The site on this target, a DUF2622 domain-containing protein from the Parcubacteria group, is a largely helical surface where small alanines and serines lie among a few hydrophobic and charged side chains. A binder must fit closely against these short groups while satisfying the polar atoms it buries. The binder here is a 119-residue nanobody. No design was made or assayed: all structures and binding effects are computed.

Target sequence: MKSYTVRIELQNSVLGDYEPLHAAMESAGFRKFIISDQGIKYKLPNGEYNISGNFDRATILSLSKNAVTTTNKNAEILVTESSGRTWANLKVIK

Starting nanobody: QVQLVESGGGLVQAGGTLKLSCAASGSISSIYVLAWYRQAPGKQRELVASILNGGFTYYADSVKGRFTISKDNAENTLYLRMNSLKPEDTAVYYCKALRVLRGSVNLYWGQGTQVTVSS

Backbone model:
Amino acid sequence: MKSYTVRIELQNSVLGDYEPLHAAMESAGFRKFIISDQGIKYKLPNGEYNISGNFDRATILSLSKNAVTTTNKNAEILVTESSGRTWANLKVIK
Amino acid sequence: QVQLVESGGGLVQAGGTLKLSCAASGSISSIYVLAWYRQAPGKQRELVASILNGGFTYYADSVKGRFTISKDNAENTLYLRMNSLKPEDTAVYYCKALRVLRGSVNLYWGQGTQVTVSS
Repeated sequence: MKSYTVRIELQNSVLGDYEPLHAAMESAGFRKFIISDQGIKYKLPNGEYNISGNFDRATILSLSKNAVTTTNKNAEILVTESSGRTWANLKVIK
Repeated sequence: QVQLVESGGGLVQAGGTLKLSCAASGSISSIYVLAWYRQAPGKQRELVASILNGGFTYYADSVKGRFTISKDNAENTLYLRMNSLKPEDTAVYYCKALRVLRGSVNLYWGQGTQVTVSS
């Protein structure tokens, strides 16, 4: 079981272009939140996604590229396999 | 190639129920995600619900508690049971498959089925 953080920046985008990206990423098993050790969900910054699974980095990149096609935009995509994450000032969500 | 054929759309009164079907055929063994999208007149196509090959589901907030996604592996058919329908649910509903095979990711869409909810 591996955890991944994916950063996507859409090029030449307006605010509304990220909503179809978020939906497509969610449908592929990515989440816009991370869960703390206490079980609290925190919303990730816009353009950042969380997924855990038995995938390699190349597969996570391919899934992310597919989601980007739903936006009709070019994007910068960075896939990071995470050994841990820490944060400040993220909003709590239910 | 994967082919998707939707059926089950129609006209229904508000509060009613419909069950949509999406029959999948072709090279379907490596489908990772099956999903329902919808597009209302003048609006962008939006994700309604999805199911991963491991059984995990996603629902848009606007349909949680009212819609249920499911699949029948023996018949290779995706379903969307829609309860408590509202006029706002009026749209063309599309089936989508995302196939993952040896690192390659391919996307397939159906032709859509019309759902009209009258008040």

Numbering is sequential along each chain, not by an antibody scheme. Substitutions are always in the nanobody, and each candidate is built on and compared with the incumbent, the best design so far.

## Candidate 1

Leucine 52, which rests on target Ala28 from CDR2, changes to isoleucine, and asparagine 106, a CDR3 residue without steady contact, to tyrosine. The pair is predicted to diminish binding. No reliable pose emerges, and the cause is unresolved.

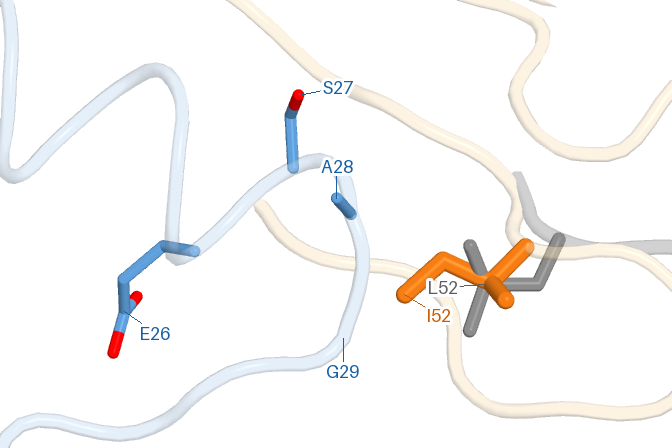
Leucine 52 (gray) to isoleucine (orange), overlaid on the earlier pose, with target Glu26, Ser27, Ala28 and Gly29 (blue). In every panel, a dashed line is a polar contact in that particular model; the text counts only contacts that most of the models share.

## Candidate 2

Leucine 52 to isoleucine now accompanies leucine 107 to asparagine in CDR3. The old leucines rest on target Ala28 and graze target Asn66, respectively. Together they are predicted to boost binding, and both carry forward. Ile52 only brushes target Ser27, Ala28 and Gly29, while Asn107 hydrogen-bonds to target Asn66. Pairing amide with amide plausibly helps, though neither substitution is isolated.

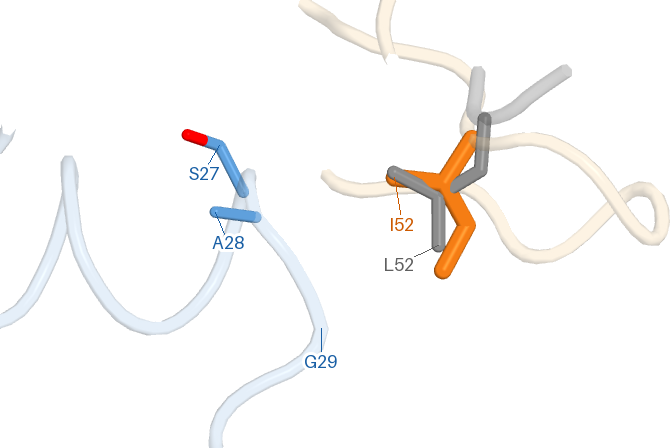
Leucine 52 to isoleucine, with target Ser27, Ala28 and Gly29.

## Candidate 3

In CDR3, lysine 96, which grazes target Asn66, becomes leucine, and glycine 103, whose backbone hydrogen-bonds to target Ser62, becomes aspartate. Predicted binding diminishes sharply. The pose is uncertain; the loop may need glycine's flexibility, or may suffer from the shift in charge.

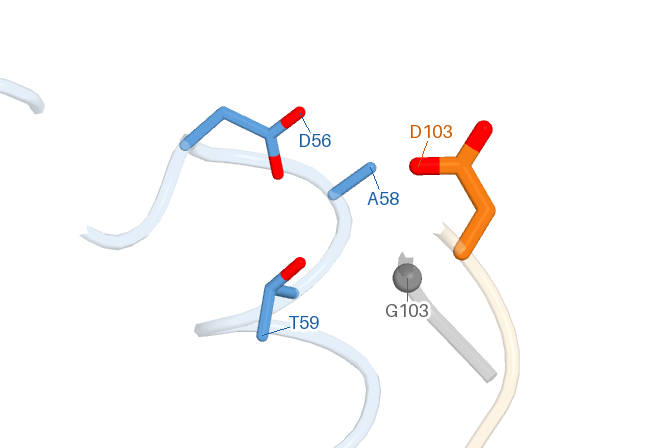
Glycine 103 to aspartate, overlaid on the earlier pose, with target Asp56, Ala58 and Thr59.

## Candidate 4

Serine 50 in CDR2, lying against target Ser27, changes to alanine. Valine 105 in CDR3, seated on target Ser62, Leu63 and Asn66, changes to leucine. This combination is predicted to diminish binding. Ala50 hardly reaches Ser27, although Ile52 now meets it. Leu105 keeps valine's partners, but Leu98 leaves target Leu63 and Gly103 loses its bond to target Ser62, suggesting that the longer side chain displaces CDR3.

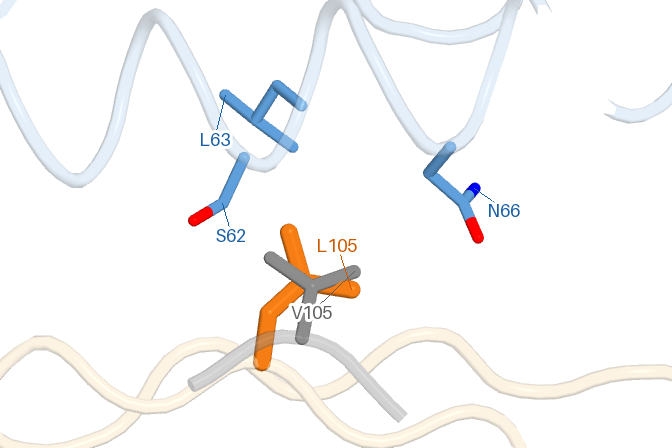
Valine 105 to leucine, with target Ser62, Leu63 and Asn66.

## Candidate 5

Serine 50 to tyrosine and leucine 98 to serine alter the residues against target Ser27 and, in CDR3, target Leu63. A large drop in binding is predicted, with no dependable pose. The ring may crowd a tight spot, while serine gives up hydrophobic surface.

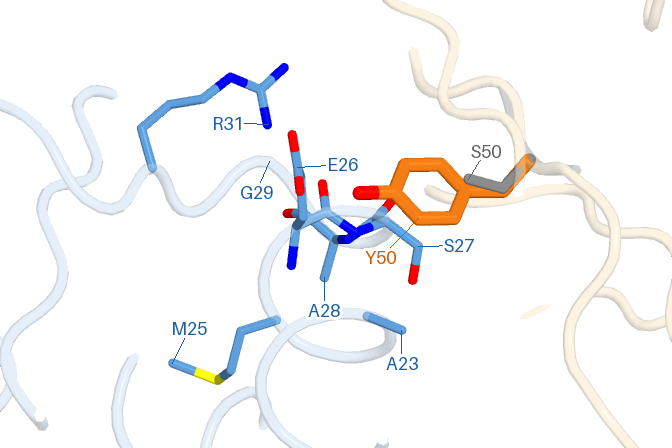
Serine 50 to tyrosine, overlaid on the earlier pose, with target residues including Glu26, Ser27 and Ala28.

## Candidate 6

Tyrosine 58, lying against target Glu26 from CDR2, becomes arginine, and asparagine 107, bonded to target Asn66, becomes glutamine. These substitutions are predicted to diminish binding greatly. The complex is poorly defined. Arginine could in principle pair with glutamate, but it replaces a flat packing surface, and glutamine may overshoot Asn66.

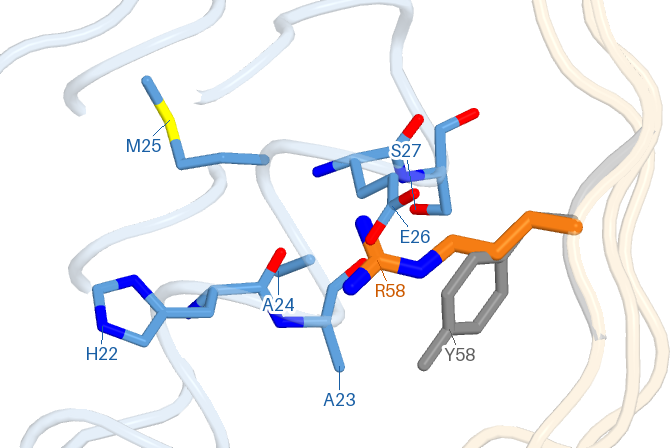
Tyrosine 58 to arginine, overlaid on the earlier pose, with target His22 through Ser27.

## Candidate 7

Isoleucine 52 reverts to leucine, leucine 98 becomes serine, and glycine 103 becomes asparagine. The originals brush target Ser27 through Gly29, pack against target Leu63, and bond to target Ser62, respectively. Modelled binding diminishes steeply, and no pose is trustworthy. Disrupting both CDR3 contacts is a plausible cause, but the effects cannot be separated.

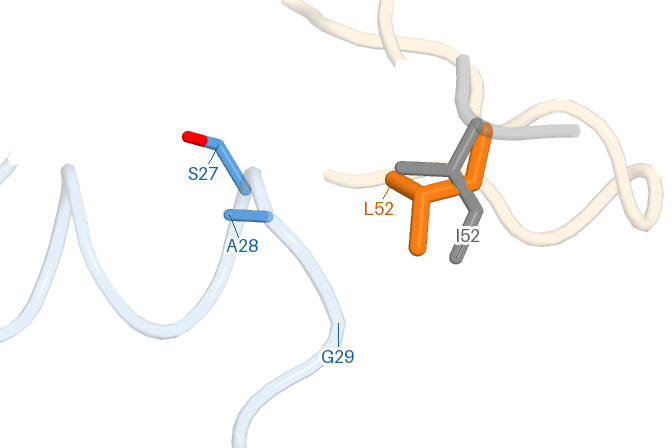
Isoleucine 52 to leucine, overlaid on the earlier pose, with target Ser27, Ala28 and Gly29.

## Candidate 8

Asparagine 107, the hydrogen-bond partner of target Asn66, changes to threonine. This alone is predicted to diminish binding severely. No convincing pose remains. Polarity appears insufficient here: the shorter, branched threonine probably cannot reproduce the amide's reach and geometry.

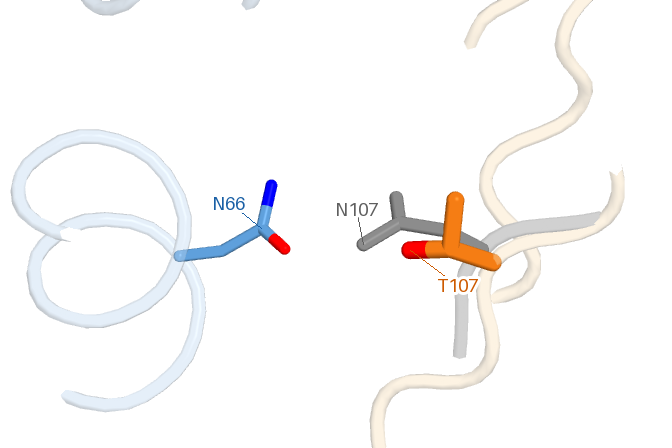
Asparagine 107 to threonine, overlaid on the earlier pose, with target Asn66.

## Candidate 9

Tyrosine 32 in CDR1 becomes leucine, and valine 100 in CDR3 becomes isoleucine. The tyrosine hydrogen-bonds to the backbone of target Ala28 and packs against Ala28, Phe55 and Leu63; the valine skims target Phe55, Thr59 and Leu63. Predicted binding is much diminished, and the placement is unreliable. Either substitution could disturb this hydrophobic patch.

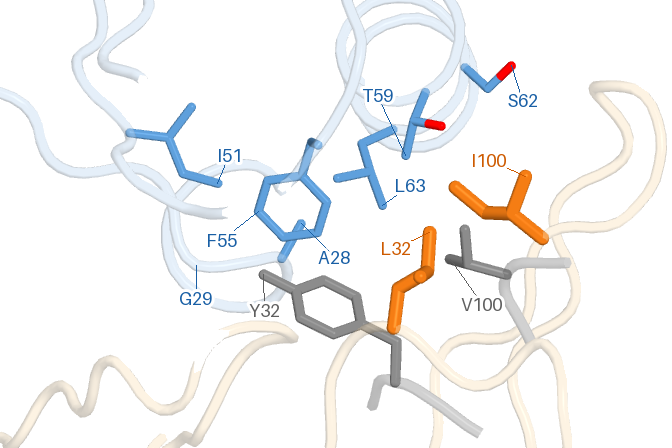
Tyrosine 32 to leucine and valine 100 to isoleucine, with target residues including Ala28, Phe55 and Leu63.

## Candidate 10

Isoleucine 52 and glycine 103 both change to tyrosine, and valine 100 to isoleucine. The originals lie lightly on target Ser27 through Gly29, bond to target Ser62, and skim the patch around target Phe55, respectively. The set is predicted to diminish binding markedly. Without a settled pose, crowding by the added bulk is only a conjecture.

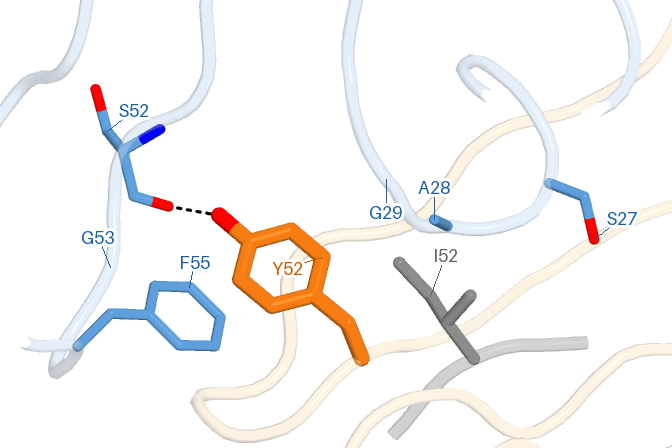
Isoleucine 52 to tyrosine, with target residues including Ser27, Ala28 and Gly29.

## Candidate 11

Valine 105, in contact with target Ser62, Leu63 and Asn66, changes to alanine. The model predicts diminished binding. Ala105 retains Ser62 and Leu63 but no longer reaches Asn66. Considered alongside the leucine of candidate 4, this suggests that valine is about the size the space accommodates.

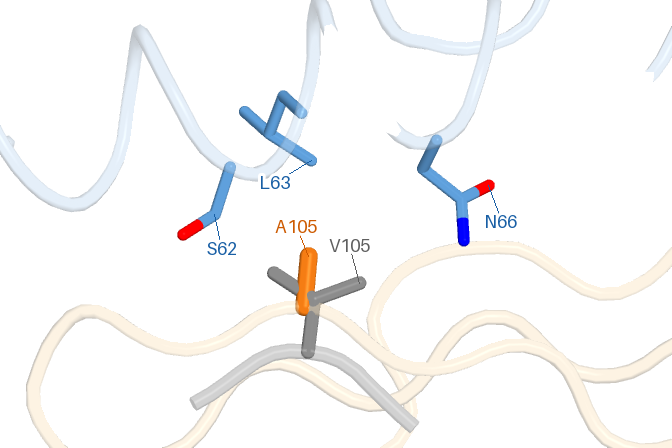
Valine 105 to alanine, with target Ser62, Leu63 and Asn66.

## Candidate 12

Leucine 98, packed against target Leu63, becomes tryptophan. The substitution is predicted to diminish binding heavily and leaves no credible pose. The indole is probably too large. Since both candidates with serine here also fare poorly, a medium-sized hydrophobic side chain seems the best fit.

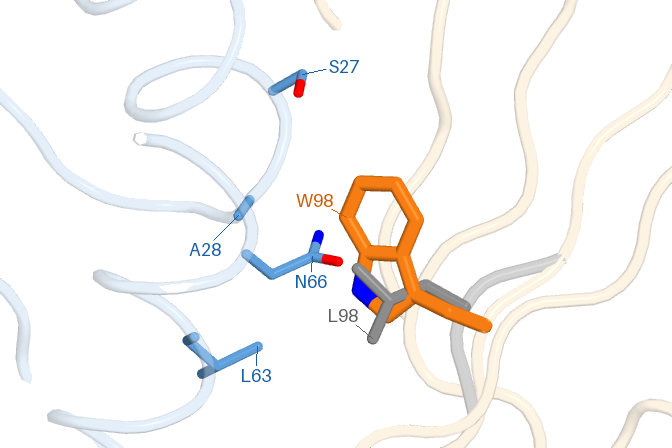
Leucine 98 to tryptophan, overlaid on the earlier pose, with target Ser27, Ala28, Leu63 and Asn66.

## Candidate 13

Tyrosine 32 to leucine is tested alone, replacing the residue that bonds to target Ala28 and lies against target Phe55 and Leu63. Predicted binding diminishes drastically, with no well-defined pose. This substitution could therefore account for candidate 9 by itself, presumably because leucine offers neither the ring nor the hydroxyl.

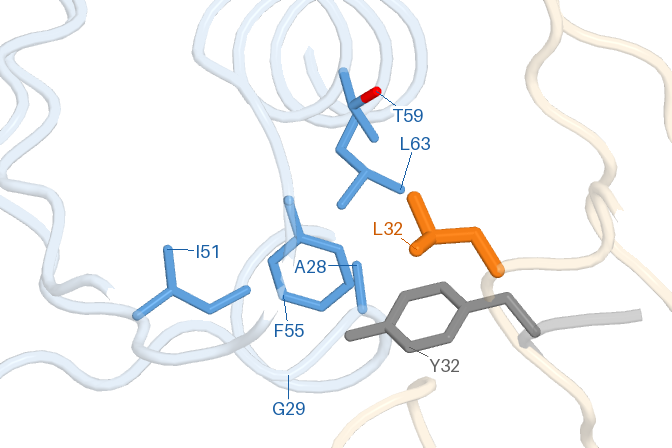
Tyrosine 32 to leucine, with target residues including Ala28, Phe55 and Leu63.

## Candidate 14

Phenylalanine 56 in CDR2, which grazes target Arg31, becomes isoleucine, and serine 104 in CDR3, which has no stable partner, becomes threonine. The pair is predicted to boost binding and joins the incumbent. Ile56 still only grazes Arg31 and Thr104 gains no steady partner, so the contacts do not explain the gain.

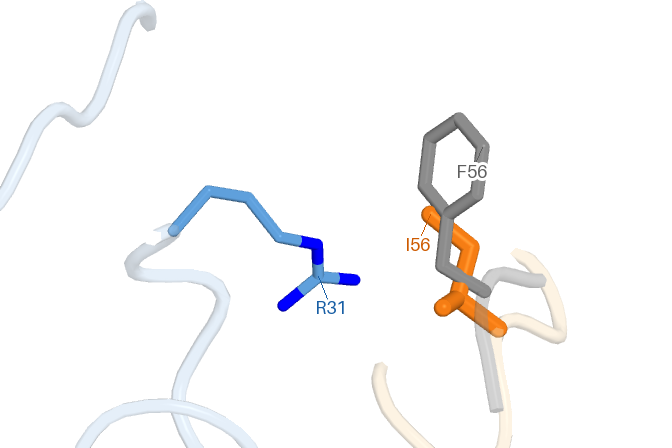
Phenylalanine 56 to isoleucine, with target Arg31.

## Candidate 15

Tyrosine 32 changes to phenylalanine, isoleucine 52 to valine, and leucine 98 to isoleucine. Tyr32 bonds to the backbone of target Ala28, Ile52 now packs against that alanine, and Leu98 meets target Leu63. These conservative substitutions are predicted to diminish binding sharply. The pose is indeterminate. Loss of the tyrosine hydroxyl would fit the leucine results at 32, although altered packing at 52 or 98 may contribute.

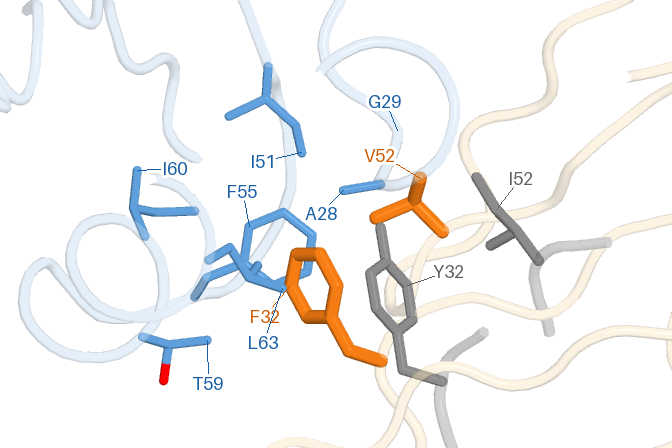
Tyrosine 32 to phenylalanine and isoleucine 52 to valine, with target residues including Ala28, Gly29, Phe55 and Leu63.

## Candidate 16

Valine 33 in CDR1 becomes serine, isoleucine 56 becomes aspartate, and asparagine 106 becomes tyrosine. Val33 brushes target Ser27 and Ala28, Ile56 grazes target Arg31, and Asn106 has no steady contact. A boost in binding is predicted, and all three are retained.

Ser33 hydrogen-bonds to the backbone of target Ser27, and Asp56 forms a salt bridge with target Arg31. Ile52 settles on target Gly29, Val100 packs against target Phe55, and Leu98 shifts from target Leu63 to Ala28. Tyr106, also present in candidate 1, has no lasting partner. Turning marginal hydrophobic contacts into matched polar ones is the likely benefit, though no single substitution can be credited.

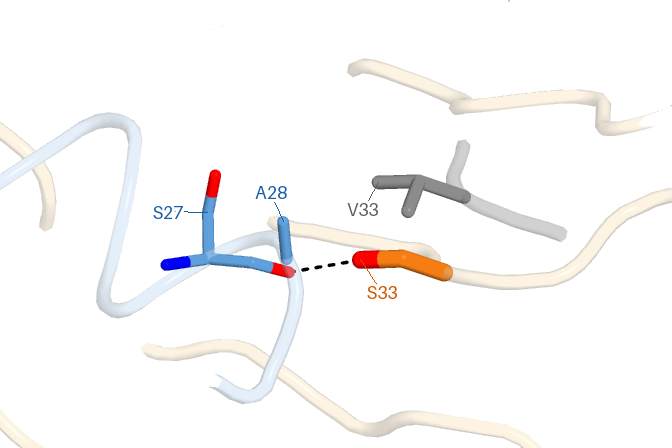
Valine 33 to serine, with target Ser27 and Ala28.

## Candidate 17

Glycine 54, a CDR2 residue with no steady target contact, changes to aspartate. This is predicted to boost binding, and the candidate becomes the incumbent. Asp54 also lacks a steady partner, so direct contacts offer no explanation. A stiffer loop or longer-range electrostatics might be responsible.

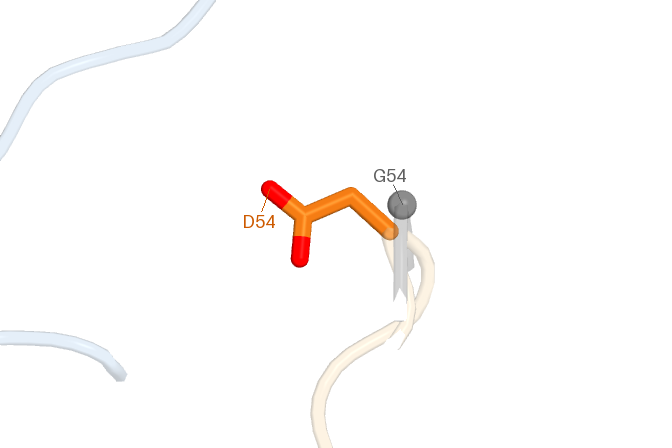
Glycine 54 to aspartate, with no target residue close enough to be drawn.

## Candidate 18

Tyrosine 58, against target Glu26, becomes arginine, and valine 105, against target Ser62, Leu63 and Asn66, becomes serine. The prediction is for greatly diminished binding. Arg58 presses against the like charge of target Arg31. Ser105 hydrogen-bonds with all of valine's former partners and Leu98 regains target Leu63, but Gly103 loses its bond to target Ser62, and Asn107 merely packs against target Asn66. Repulsion and the lost bonds probably outweigh the new contacts.

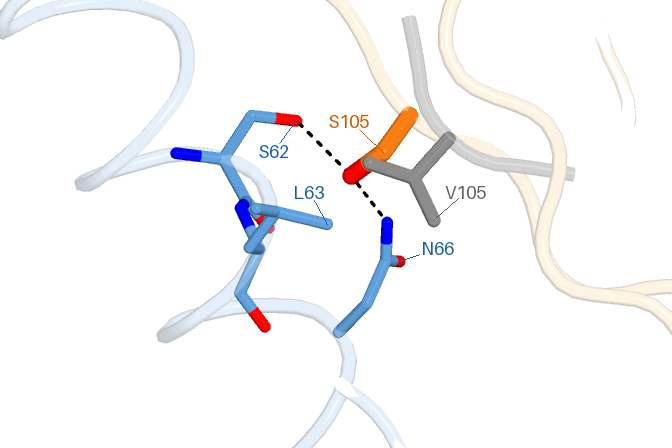
Valine 105 to serine, with target Ser62, Leu63 and Asn66.

## What the predictions favor

Candidate 17 is the best design overall, with a confidently modelled interface and predicted binding far above that of the start. It carries Ser33, Ile52, Asp54, Asp56, Thr104, Tyr106 and Asn107.

Final nanobody: QVQLVESGGGLVQAGGTLKLSCAASGSISSIYSLAWYRQAPGKQRELVASIINDGDTYYADSVKGRFTISKDNAENTLYLRMNSLKPEDTAVYYCKALRVLRGTVYNYWGQGTQVTVSS

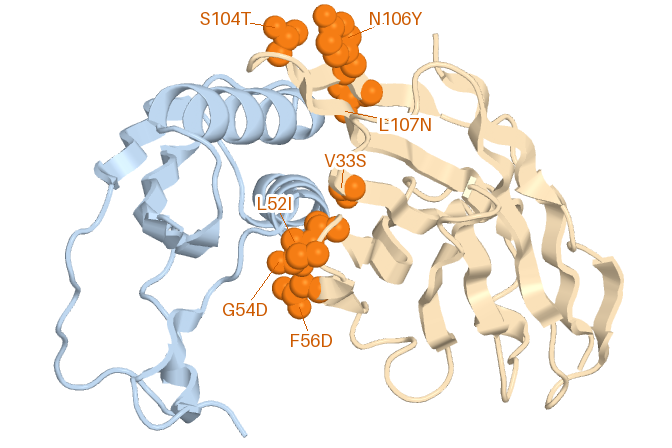
The final complex, with the target in pale blue, the binder in pale orange and side chains that differ from the start as orange spheres.

The predictions favor a hydrophobic center with closely fitted polar contacts. Binder position 32 calls for tyrosine, which covers target Phe55 and Leu63 while bonding to the backbone of Ala28. Medium-sized aliphatic residues complete the packing: Ile52 on target Gly29, Leu98 on target Ala28, Val100 on target Phe55, and Val105 on target Ser62, Leu63 and Asn66. Framework Leu47 and Tyr58 cover the helix from target Ala23 to Ser27.

Among polar contacts, single substitutions best support asparagine at 107, opposite target Asn66. Evidence from combinations favors serines at 33 and 50 against target Ser27, aspartate at 56 against target Arg31, and glycine at 103, whose backbone bonds to target Ser62. Aspartate at 54 is favored without a steady contact.

The substitutions to avoid are leucine at 32, tryptophan at 98, alanine at 105 and threonine at 107. Combined substitutions also argue against bulk at 50, any side chain at 103, and positive charge at 58 near target Arg31.